# Antibody Fv designs against Staphylococcus aureus large ribosomal subunit protein bL17

Target sequence: MGYRKLGRTSDQRKAMLRDLATSLIISERIETTEARAKEVRSVVEKLITLGKKGDLASRRNAAKTLRNVEILNEDETTQTALQKLFGEIAERYTERQGGYTRILKQGPRRGDGAESVIIELV

Starting Fv, numbered sequentially along each chain: VH: EVQLVQSGAEVKKPGSSVKVSCKASGGSFSNNAFSWVRQAPGQGLEWMGAIAQIIGMTNYAQKFQGRVTITADESTSTAYMELSSLRSEDTAVYYCARAEYLFSFFAYWGQGTLVTVSS VL: NFMLTQPHSVSESPGKTVTISCTRSSGNIGNSYVQWYQQRPGSAPTTVIYENSNRPSGVPDRFSGSIDSSSNSASLTISGLKTEDEADYYCQSWVVKPISTVFGGGTKLTVL

Computed backbone of the complex, before any changes:
Amino acid sequence: MGYRKLGRTSDQRKAMLRDLATSLIISERIETTEARAKEVRSVVEKLITLGKKGDLASRRNAAKTLRNVEILNEDETTQTALQKLFGEIAERYTERQGGYTRILKQGPRRGDGAESVIIELV
Amino acid sequence: EVQLVQSGAEVKKPGSSVKVSCKASGGSFSNNAFSWVRQAPGQGLEWMGAIAQIIGMTNYAQKFQGRVTITADESTSTAYMELSSLRSEDTAVYYCARAEYLFSFFAYWGQGTLVTVSS
Amino acid sequence: NFMLTQPHSVSESPGKTVTISCTRSSGNIGNSYVQWYQQRPGSAPTTVIYENSNRPSGVPDRFSGSIDSSSNSASLTISGLKTEDEADYYCQSWVVKPISTVFGGGTKLTVL
Repeated sequence: MGYRKLGRTSDQRKAMLRDLATSLIISERIETTEARAKEVRSVVEKLITLGKKGDLASRRNAAKTLRNVEILNEDETTQTALQKLFGEIAERYTERQGGYTRILKQGPRRGDGAESVIIELV
Repeated sequence: EVQLVQSGAEVKKPGSSVKVSCKASGGSFSNNAFSWVRQAPGQGLEWMGAIAQIIGMTNYAQKFQGRVTITADESTSTAYMELSSLRSEDTAVYYCARAEYLFSFFAYWGQGTLVTVSS
Repeated sequence: NFMLTQPHSVSESPGKTVTISCTRSSGNIGNSYVQWYQQRPGSAPTTVIYENSNRPSGVPDRFSGSIDSSSNSASLTISGLKTEDEADYYCQSWVVKPISTVFGGGTKLTVL
């Protein structure tokens, strides 16, 4: 026996949360399971708090979670997910203290049997 | 070990539809995201669309919008691609591909499904 | 959307070094990760570089990747060329809203 190595399951869960968080910042609304939504809510609310602080240290910390991906805006300009967080999202919530997301139960829509919810930025 | 196994080759007539399946086996992934990529004879890779049920998203390349439908069944880890109104130009090998993470590289590729469209 | 442009073909002798370029038409190459895939005839693609410069397990260290913001391009470099490296090579990058992927047109590498 040695030190427990970082398991692939733990790394996979962290990667899943990075995907969900990045997707929520980009699209501001995603459909996922209730368990995943509750977990990613905590992550995204911390990200938005970092965006509101706005300093270099906060930006570096947020970059540990947000994927390096590009968004194509409707006016054909581009920005990264990180730029969106520290720009328009941070500005949106300057007067709000917490509660940046909400979870909405999804009505019956699918025959796959999985319970799903919508998580969105408020 | 993750494997993506696709349904067998098909010969289709112009105007018909084809539905190709892609089953992931040998691993357990919480994040089921599948892309479909085709390759016409002697041509490059062409992304057709993807489904990421974990975030409730399906998206299609503009070229295929209106003709392609991509679906997935999480309980069986199987993705489907249906292409309608087939033309001879749709003759290609159709691959499913799966990234470990949504915005990661395509770590897993199916063996490819040849679809031949001829009269 | 942007395009990724690759040379149609490149050739080089065994033991030498080849570089395959992937030039992005608009926006900044550094704003999304670039992947590189190798495809041998009759086979599905396999990954040789991910996230600009990382190699998956099992890919020899003579494969390297880089990006260059000044030319808005990515490069796949293969040193110590072997005949087994003869294949088609594709670069790829993501665009996230909407979720989509862009492949380069592909480069046929011939080892003579």

None of these binders has been made or tested; all structures and binding effects are predictions.

## CDR-L3 and CDR-H3 along the target's D19–I26 helix

In the starting binder, VL W94→R and VL P98→L together are predicted to boost binding. Neither original residue has a steady contact with the target. VL L98 now packs against target S23 and I26, while VL R94 only grazes target E70. The leucine's nonpolar contact with the helix is a plausible source of the gain, though the edits are not separated. Both are carried forward in the running best.

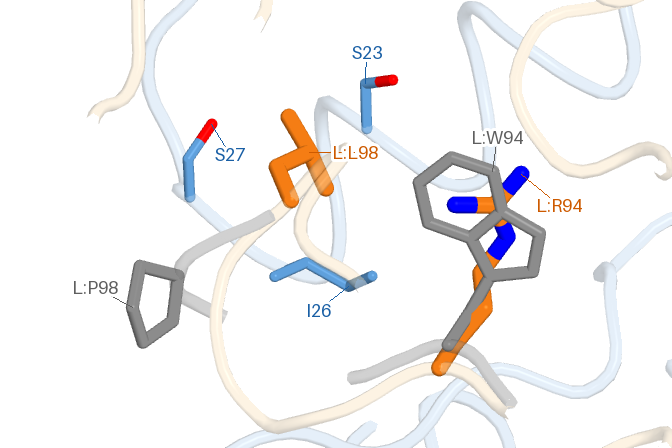
VL P98→L and W94→R with target S23, I26 and S27, the old binder laid onto the new pose; old side chains are gray, new ones orange and target residues blue. In every panel, a dashed line is a polar contact in that particular model; the description keeps to bonds found in a majority of the models.

The VH Y101→G variant is predicted to bind more avidly than the running best. The tyrosine lies against target A15 and R67, whereas glycine only brushes target D19. Elsewhere, VL S32 gains packing with target E70, and VL V96 with target I71. Removing the ring may let the loops settle more favorably, outweighing the contacts it provides. The glycine is kept.

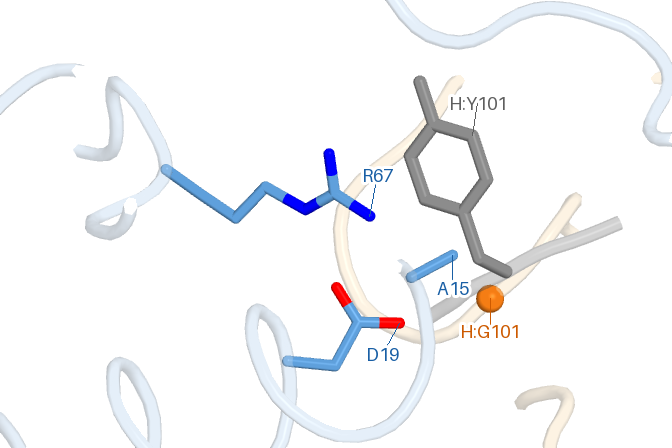
VH Y101→G with target A15, D19 and R67.

## CDR-H2 and the target's I30–T32 strand

The binder is altered by VH G56→K, E100→I and G101→R, and its predicted grip loosens greatly. Beforehand, VH G56 forms a backbone hydrogen bond with target E31, while VH E100 and G101 lightly touch target Y3 and D19, respectively. Afterward, the binder cannot be placed reliably. Long cationic side chains may fit poorly at the glycine positions, but no single edit can be blamed, and none is kept.

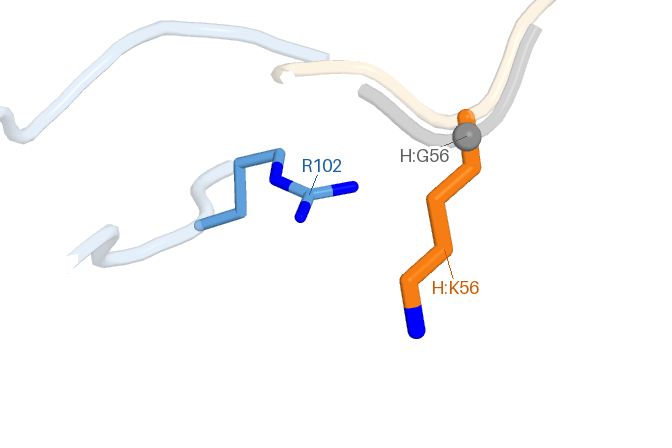
VH G56→K with target R102, the old binder laid onto the new pose.

The variant with VH N32→Y, I54→L and E100→D shows poorer predicted binding. VH L54 preserves the isoleucine's packing with target M16, L20 and R36 and its backbone hydrogen bond to target T32. VH position 32 has no steady contact either way, and the shorter VH D100 no longer reaches target Y3. VH F103 also loses target S23, and VL S32 loses target E70, so the cost may lie in a shifted interface. The design is set aside.

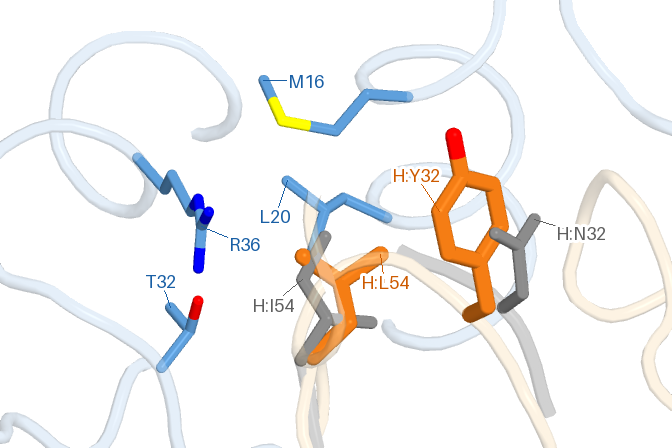
VH I54→L and N32→Y with target M16, L20, T32 and R36.

In this binder, VH I55→K alone is predicted to reduce binding sharply. The isoleucine rests on target S23 and I30 while its backbone pairs with target E31. With lysine, no dependable pose emerges. A charged group probably suits this packing site poorly and may unsettle the backbone pairing as well. VH I55 stays.

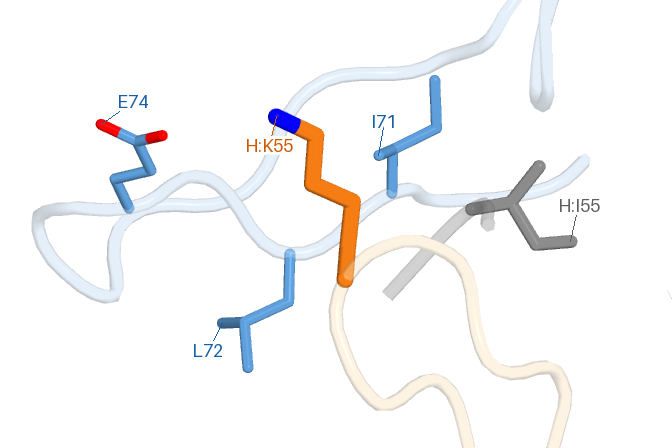
VH I55→K with target I71, L72 and E74, the old binder laid onto the new pose.

## The VL contacts around target E70

The VL V96→Y variant is expected to bind about as well as the running best. Valine packs against target I71 and L72 and makes a backbone hydrogen bond with target E70. Tyrosine extends the packing to target E70 and T78, but that hydrogen bond disappears, as do the contacts of VL S32 with target E70. Added surface appears to offset lost bonding, and valine is retained.

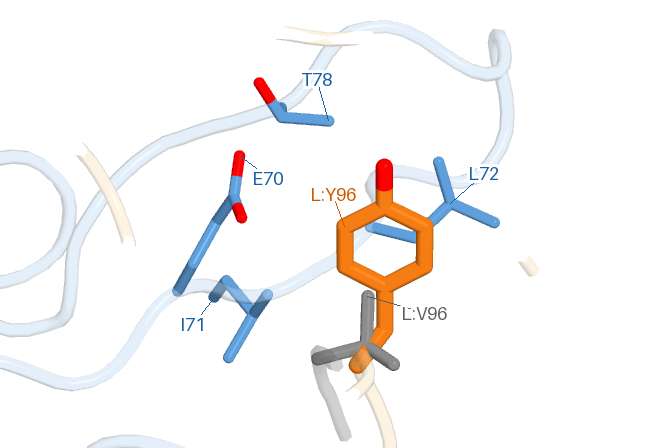
VL V96→Y with target E70, I71, L72 and T78.

The binder takes VH I54→F, VH E100→L and VL S32→L, and its modelled hold becomes far weaker. VH F54 keeps target L20 and T32 but trades M16 and R36 for D19, suggesting that the ring sits differently from an aliphatic chain. VH L100 packs against target Y3. VL L32, lacking a hydroxyl, loses the hydrogen bond to target E70, and the VL V96 backbone bond to that residue also goes. Either chain could account for the decline, and all three edits are dropped.

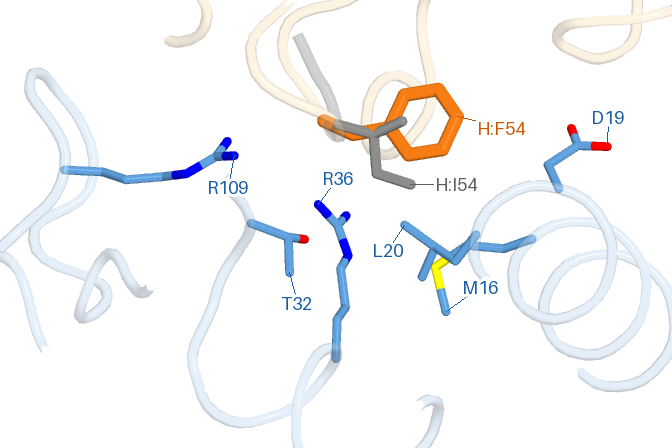
VH I54→F with target M16, D19, L20, T32, R36 and R109.

The VL E51→T variant shows essentially unchanged predicted binding. Neither side chain engages the target steadily, which fits the neutral result. Elsewhere, VH D73 gains a salt bridge with target R110 while VL S32 lets go of target E70. The running best stands.

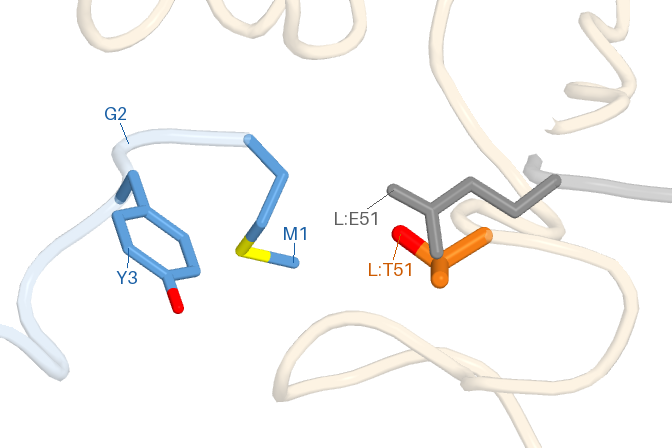
VL E51→T with target M1, G2 and Y3.

In this binder, VL V96→I is not expected to alter binding appreciably. Isoleucine keeps target L72 but gives up the I71 packing and the E70 backbone bond, while VL Y33 and Y50 pick up contacts with the target's N-terminus. Together with the tyrosine variant, this suggests that VL position 96 tolerates larger hydrophobic residues without profiting from them. Valine remains.

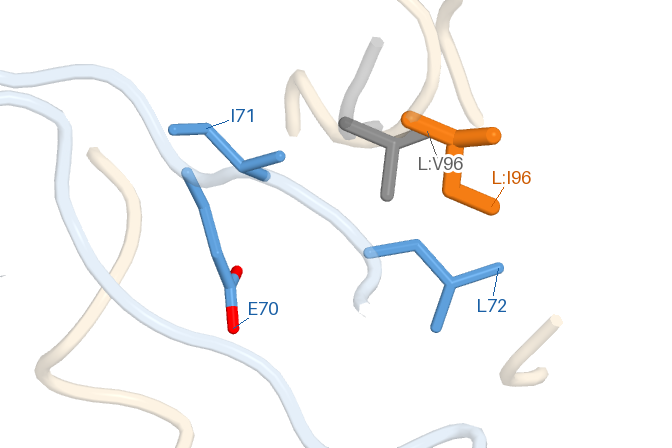
VL V96→I with target E70, I71 and L72.

## Backbone pairing at target E31

The variant with VH I55→L and VL E51→Y is predicted to bind far less avidly than the running best. Leucine still packs against target S23 and I30, but VH positions 55 and 56 both lose their backbone bonds to target E31, and VL V96 loses its bond to target E70. VL Y51 gains packing with target G2 and Y3 and a hydrogen bond to the Y3 backbone. The β-branched isoleucine may support strand pairing better than leucine, although that edit is not isolated. Neither edit is kept.

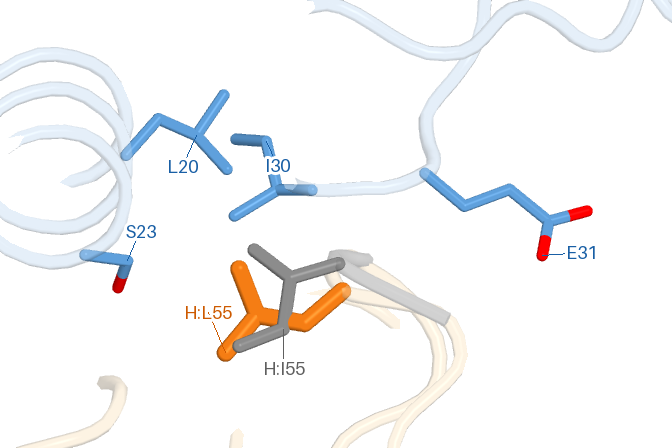
VH I55→L with target L20, S23, I30 and E31.

The binder is altered by VH G56→N and F103→Y, which loosens its predicted grip. Asparagine packs against and hydrogen-bonds to target E31, but the backbone-to-backbone pairing from VH positions 55 and 56 is lost. VH Y103 keeps the phenylalanine's contacts with target D19, T22, S23, R67 and V69 and adds a hydrogen bond to S23. The lost pairing seems the likelier cost, so tyrosine's own effect remains open. Both edits are discarded.

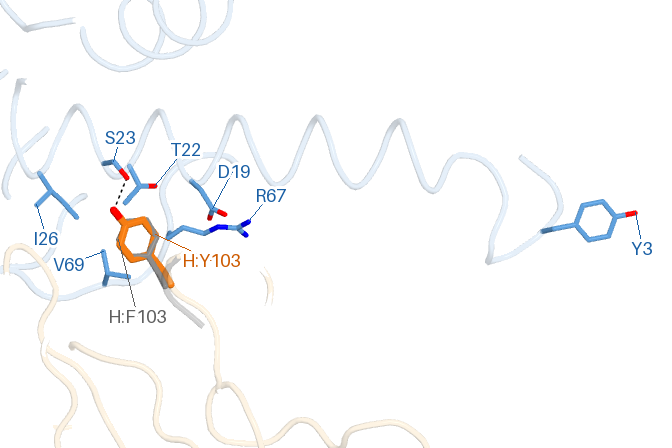
VH F103→Y with target Y3, D19, T22, S23, I26, R67 and V69.

## The CDR-H3 and CDR-L2 edge

The variant with VH S104→W and VL E51→Q shows much poorer predicted binding. Neither original residue contacts the target steadily, and the new complex has no trustworthy pose, so contacts cannot explain the result. Since VL position 51 accepts threonine, one possibility is that the bulky tryptophan disturbs CDR-H3. The running best is unchanged.

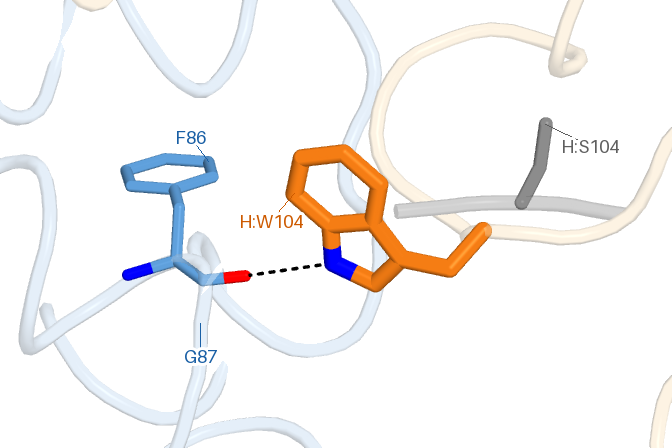
VH S104→W with target F86 and G87, the old binder laid onto the new pose.

In this binder, VH E100→T with VL E51→Y is predicted to reduce binding. Threonine loses the glutamate's faint contact with target Y3, and this time VL Y51 finds no steady partner. Target E70 loses its backbone bond with VL V96 and its packing with VL S32. The effect may be indirect, as the edited residues' own contacts explain little. Neither edit goes forward.

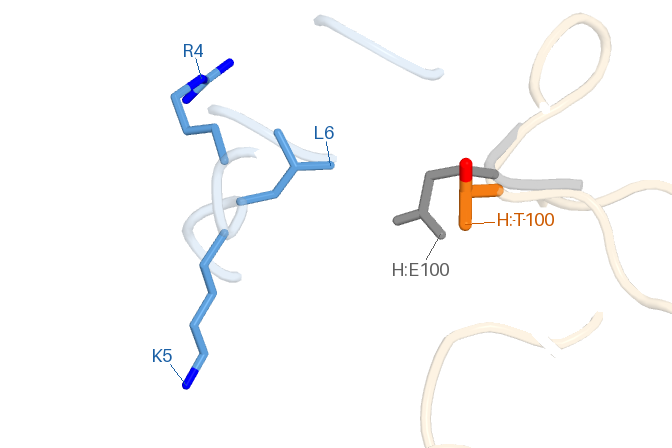
VH E100→T with target R4, K5 and L6.

## The target's M16, L20 and R36 patch

The variant with VH N31→D and I54→M is expected to bind about as well as the running best. Where VH N31 only skims target M16 and R36, aspartate forms salt bridges with target R8 and R36. Methionine reproduces the isoleucine's contacts. The new charge pairs bring no net gain, perhaps because exposed salt bridges compete with water, or because VH F103 loses target S23 and VL V96 its bond to target E70. The edits are not adopted.

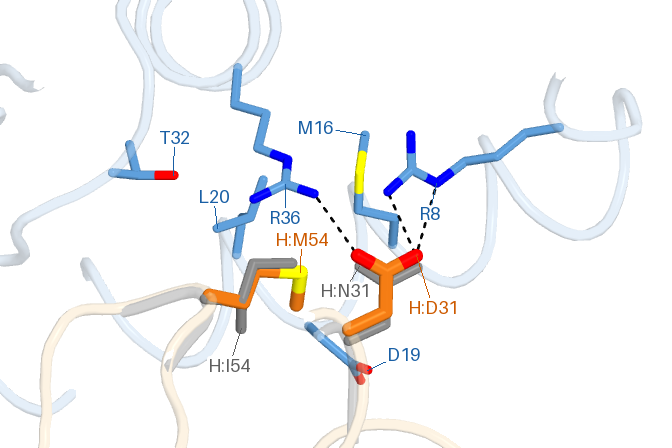
VH I54→M and N31→D with target R8, M16, D19, L20, T32 and R36.

The binder receives VH I54→L, VH S104→R and VL K97→P, and its predicted grip tightens slightly. Leucine holds the same target residues as isoleucine: M16, L20, T32 and R36. VH R104 just reaches target R67, where serine has no steady contact. VL K97 has by now lost its starting contacts, and proline adds none, though it might stiffen CDR-L3. VL V96 gains packing with target E70 as VL S32 loses it. These small shifts do not identify a cause. All three edits join the running best.

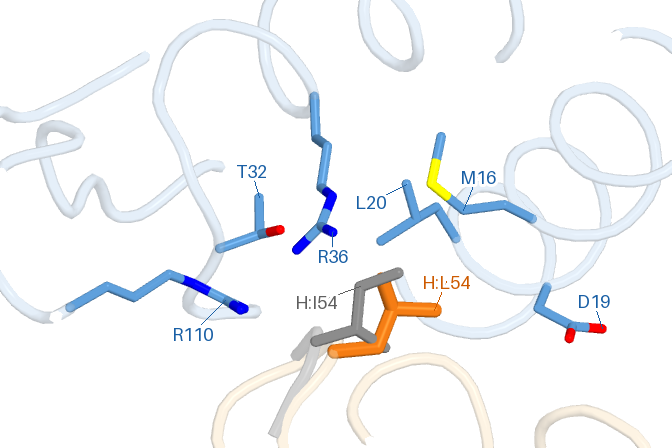
VH I54→L with target M16, D19, L20, T32, R36 and R110.

The variant with VH L54→I, VH E100→L and VL R94→W shows far poorer computed binding. Contacts at VH position 54 are unchanged, and VL position 94 has no steady partner either way. In the running best, VH E100 now both packs against and hydrogen-bonds to target Y3; leucine packs against target Y3 and L6 but lacks that bond. Losing the glutamate may matter, as may an indirect effect of the tryptophan on CDR-L3. The design is set aside.

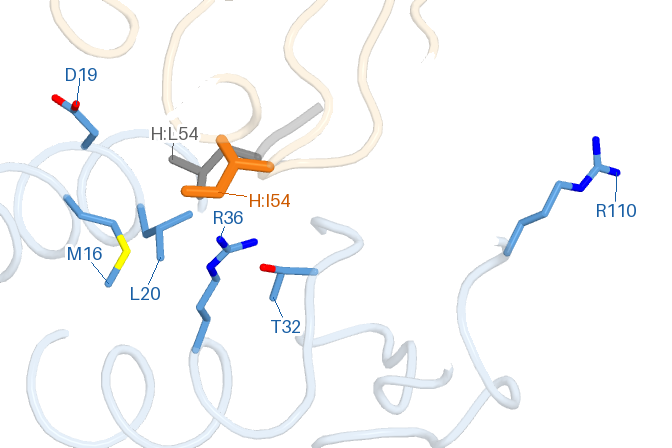
VH L54→I with target M16, D19, L20, T32, R36 and R110.

## CDR-H3 at target D19 and Y3

In this binder, VH L102→N and Y108→V are predicted to reduce binding severely. VH L102 packs against target D19 and bonds to it through the backbone, while VH Y108 hydrogen-bonds to target Y3. The variant yields no reliable placement. Asparagine offers less nonpolar surface and valine has no hydroxyl, so either site could suffer. Neither edit is kept.

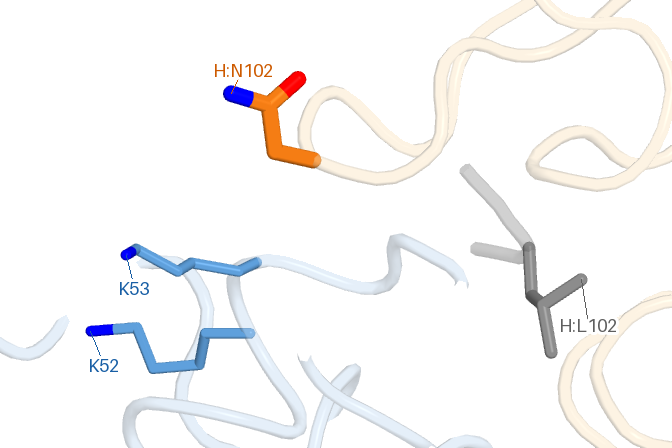
VH L102→N with target K52 and K53, the old binder laid onto the new pose.

## The whole interface

The best design overall carries VH I54→L, Y101→G and S104→R with VL W94→R, K97→P and P98→L. It is predicted to bind far better than the start, and its interface is modelled with confidence.

Its sequence: VH: EVQLVQSGAEVKKPGSSVKVSCKASGGSFSNNAFSWVRQAPGQGLEWMGAIAQLIGMTNYAQKFQGRVTITADESTSTAYMELSSLRSEDTAVYYCARAEGLFRFFAYWGQGTLVTVSS VL: NFMLTQPHSVSESPGKTVTISCTRSSGNIGNSYVQWYQQRPGSAPTTVIYENSNRPSGVPDRFSGSIDSSSNSASLTISGLKTEDEADYYCQSRVVPLISTVFGGGTKLTVL

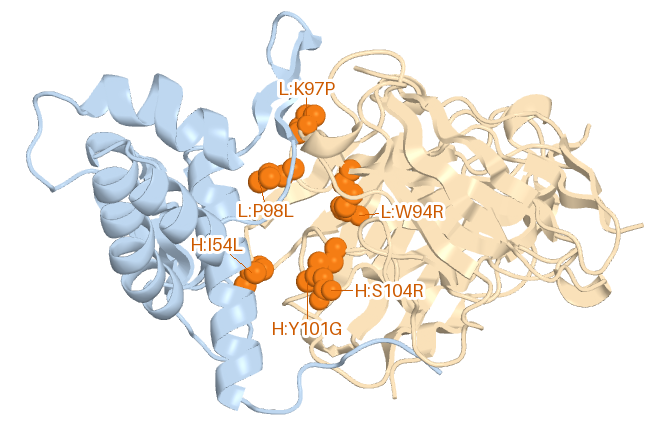
The final complex, with the target pale blue, the binder pale orange and side chains that differ from the start as orange spheres.

The predictions favor a CDR-H2 that pairs its backbone with target E31, using isoleucine at VH 55 and glycine at VH 56. Beside them, leucine, isoleucine or methionine at VH 54 covers target M16, L20 and R36. In CDR-H3, they favor glycine over tyrosine at VH 101, followed by hydrophobic VH L102 and F103 against the helix bearing target D19. VH E100 and Y108 supply hydrogen bonds to target Y3. Every design that replaces VH E100 fares worse, though always alongside other edits.

On the VL side, the favored arrangement places nonpolar L98 against target S23 and I26, and a hydrophobic residue at position 96 along target E70–L72, where valine is enough. VL R24, N31 and S32 give target E70 charged and polar partners. VL R94 is worth retaining with L98, since their contributions are unresolved.

The clearest thing to avoid is lysine at VH 55. Combined edits also argue for caution with leucine there, any side chain at VH 56, large rings at VH 54 or 104, and a polar residue at VH 102. Extra peripheral contacts are not predicted to compensate for losing the backbone pairing with target E31.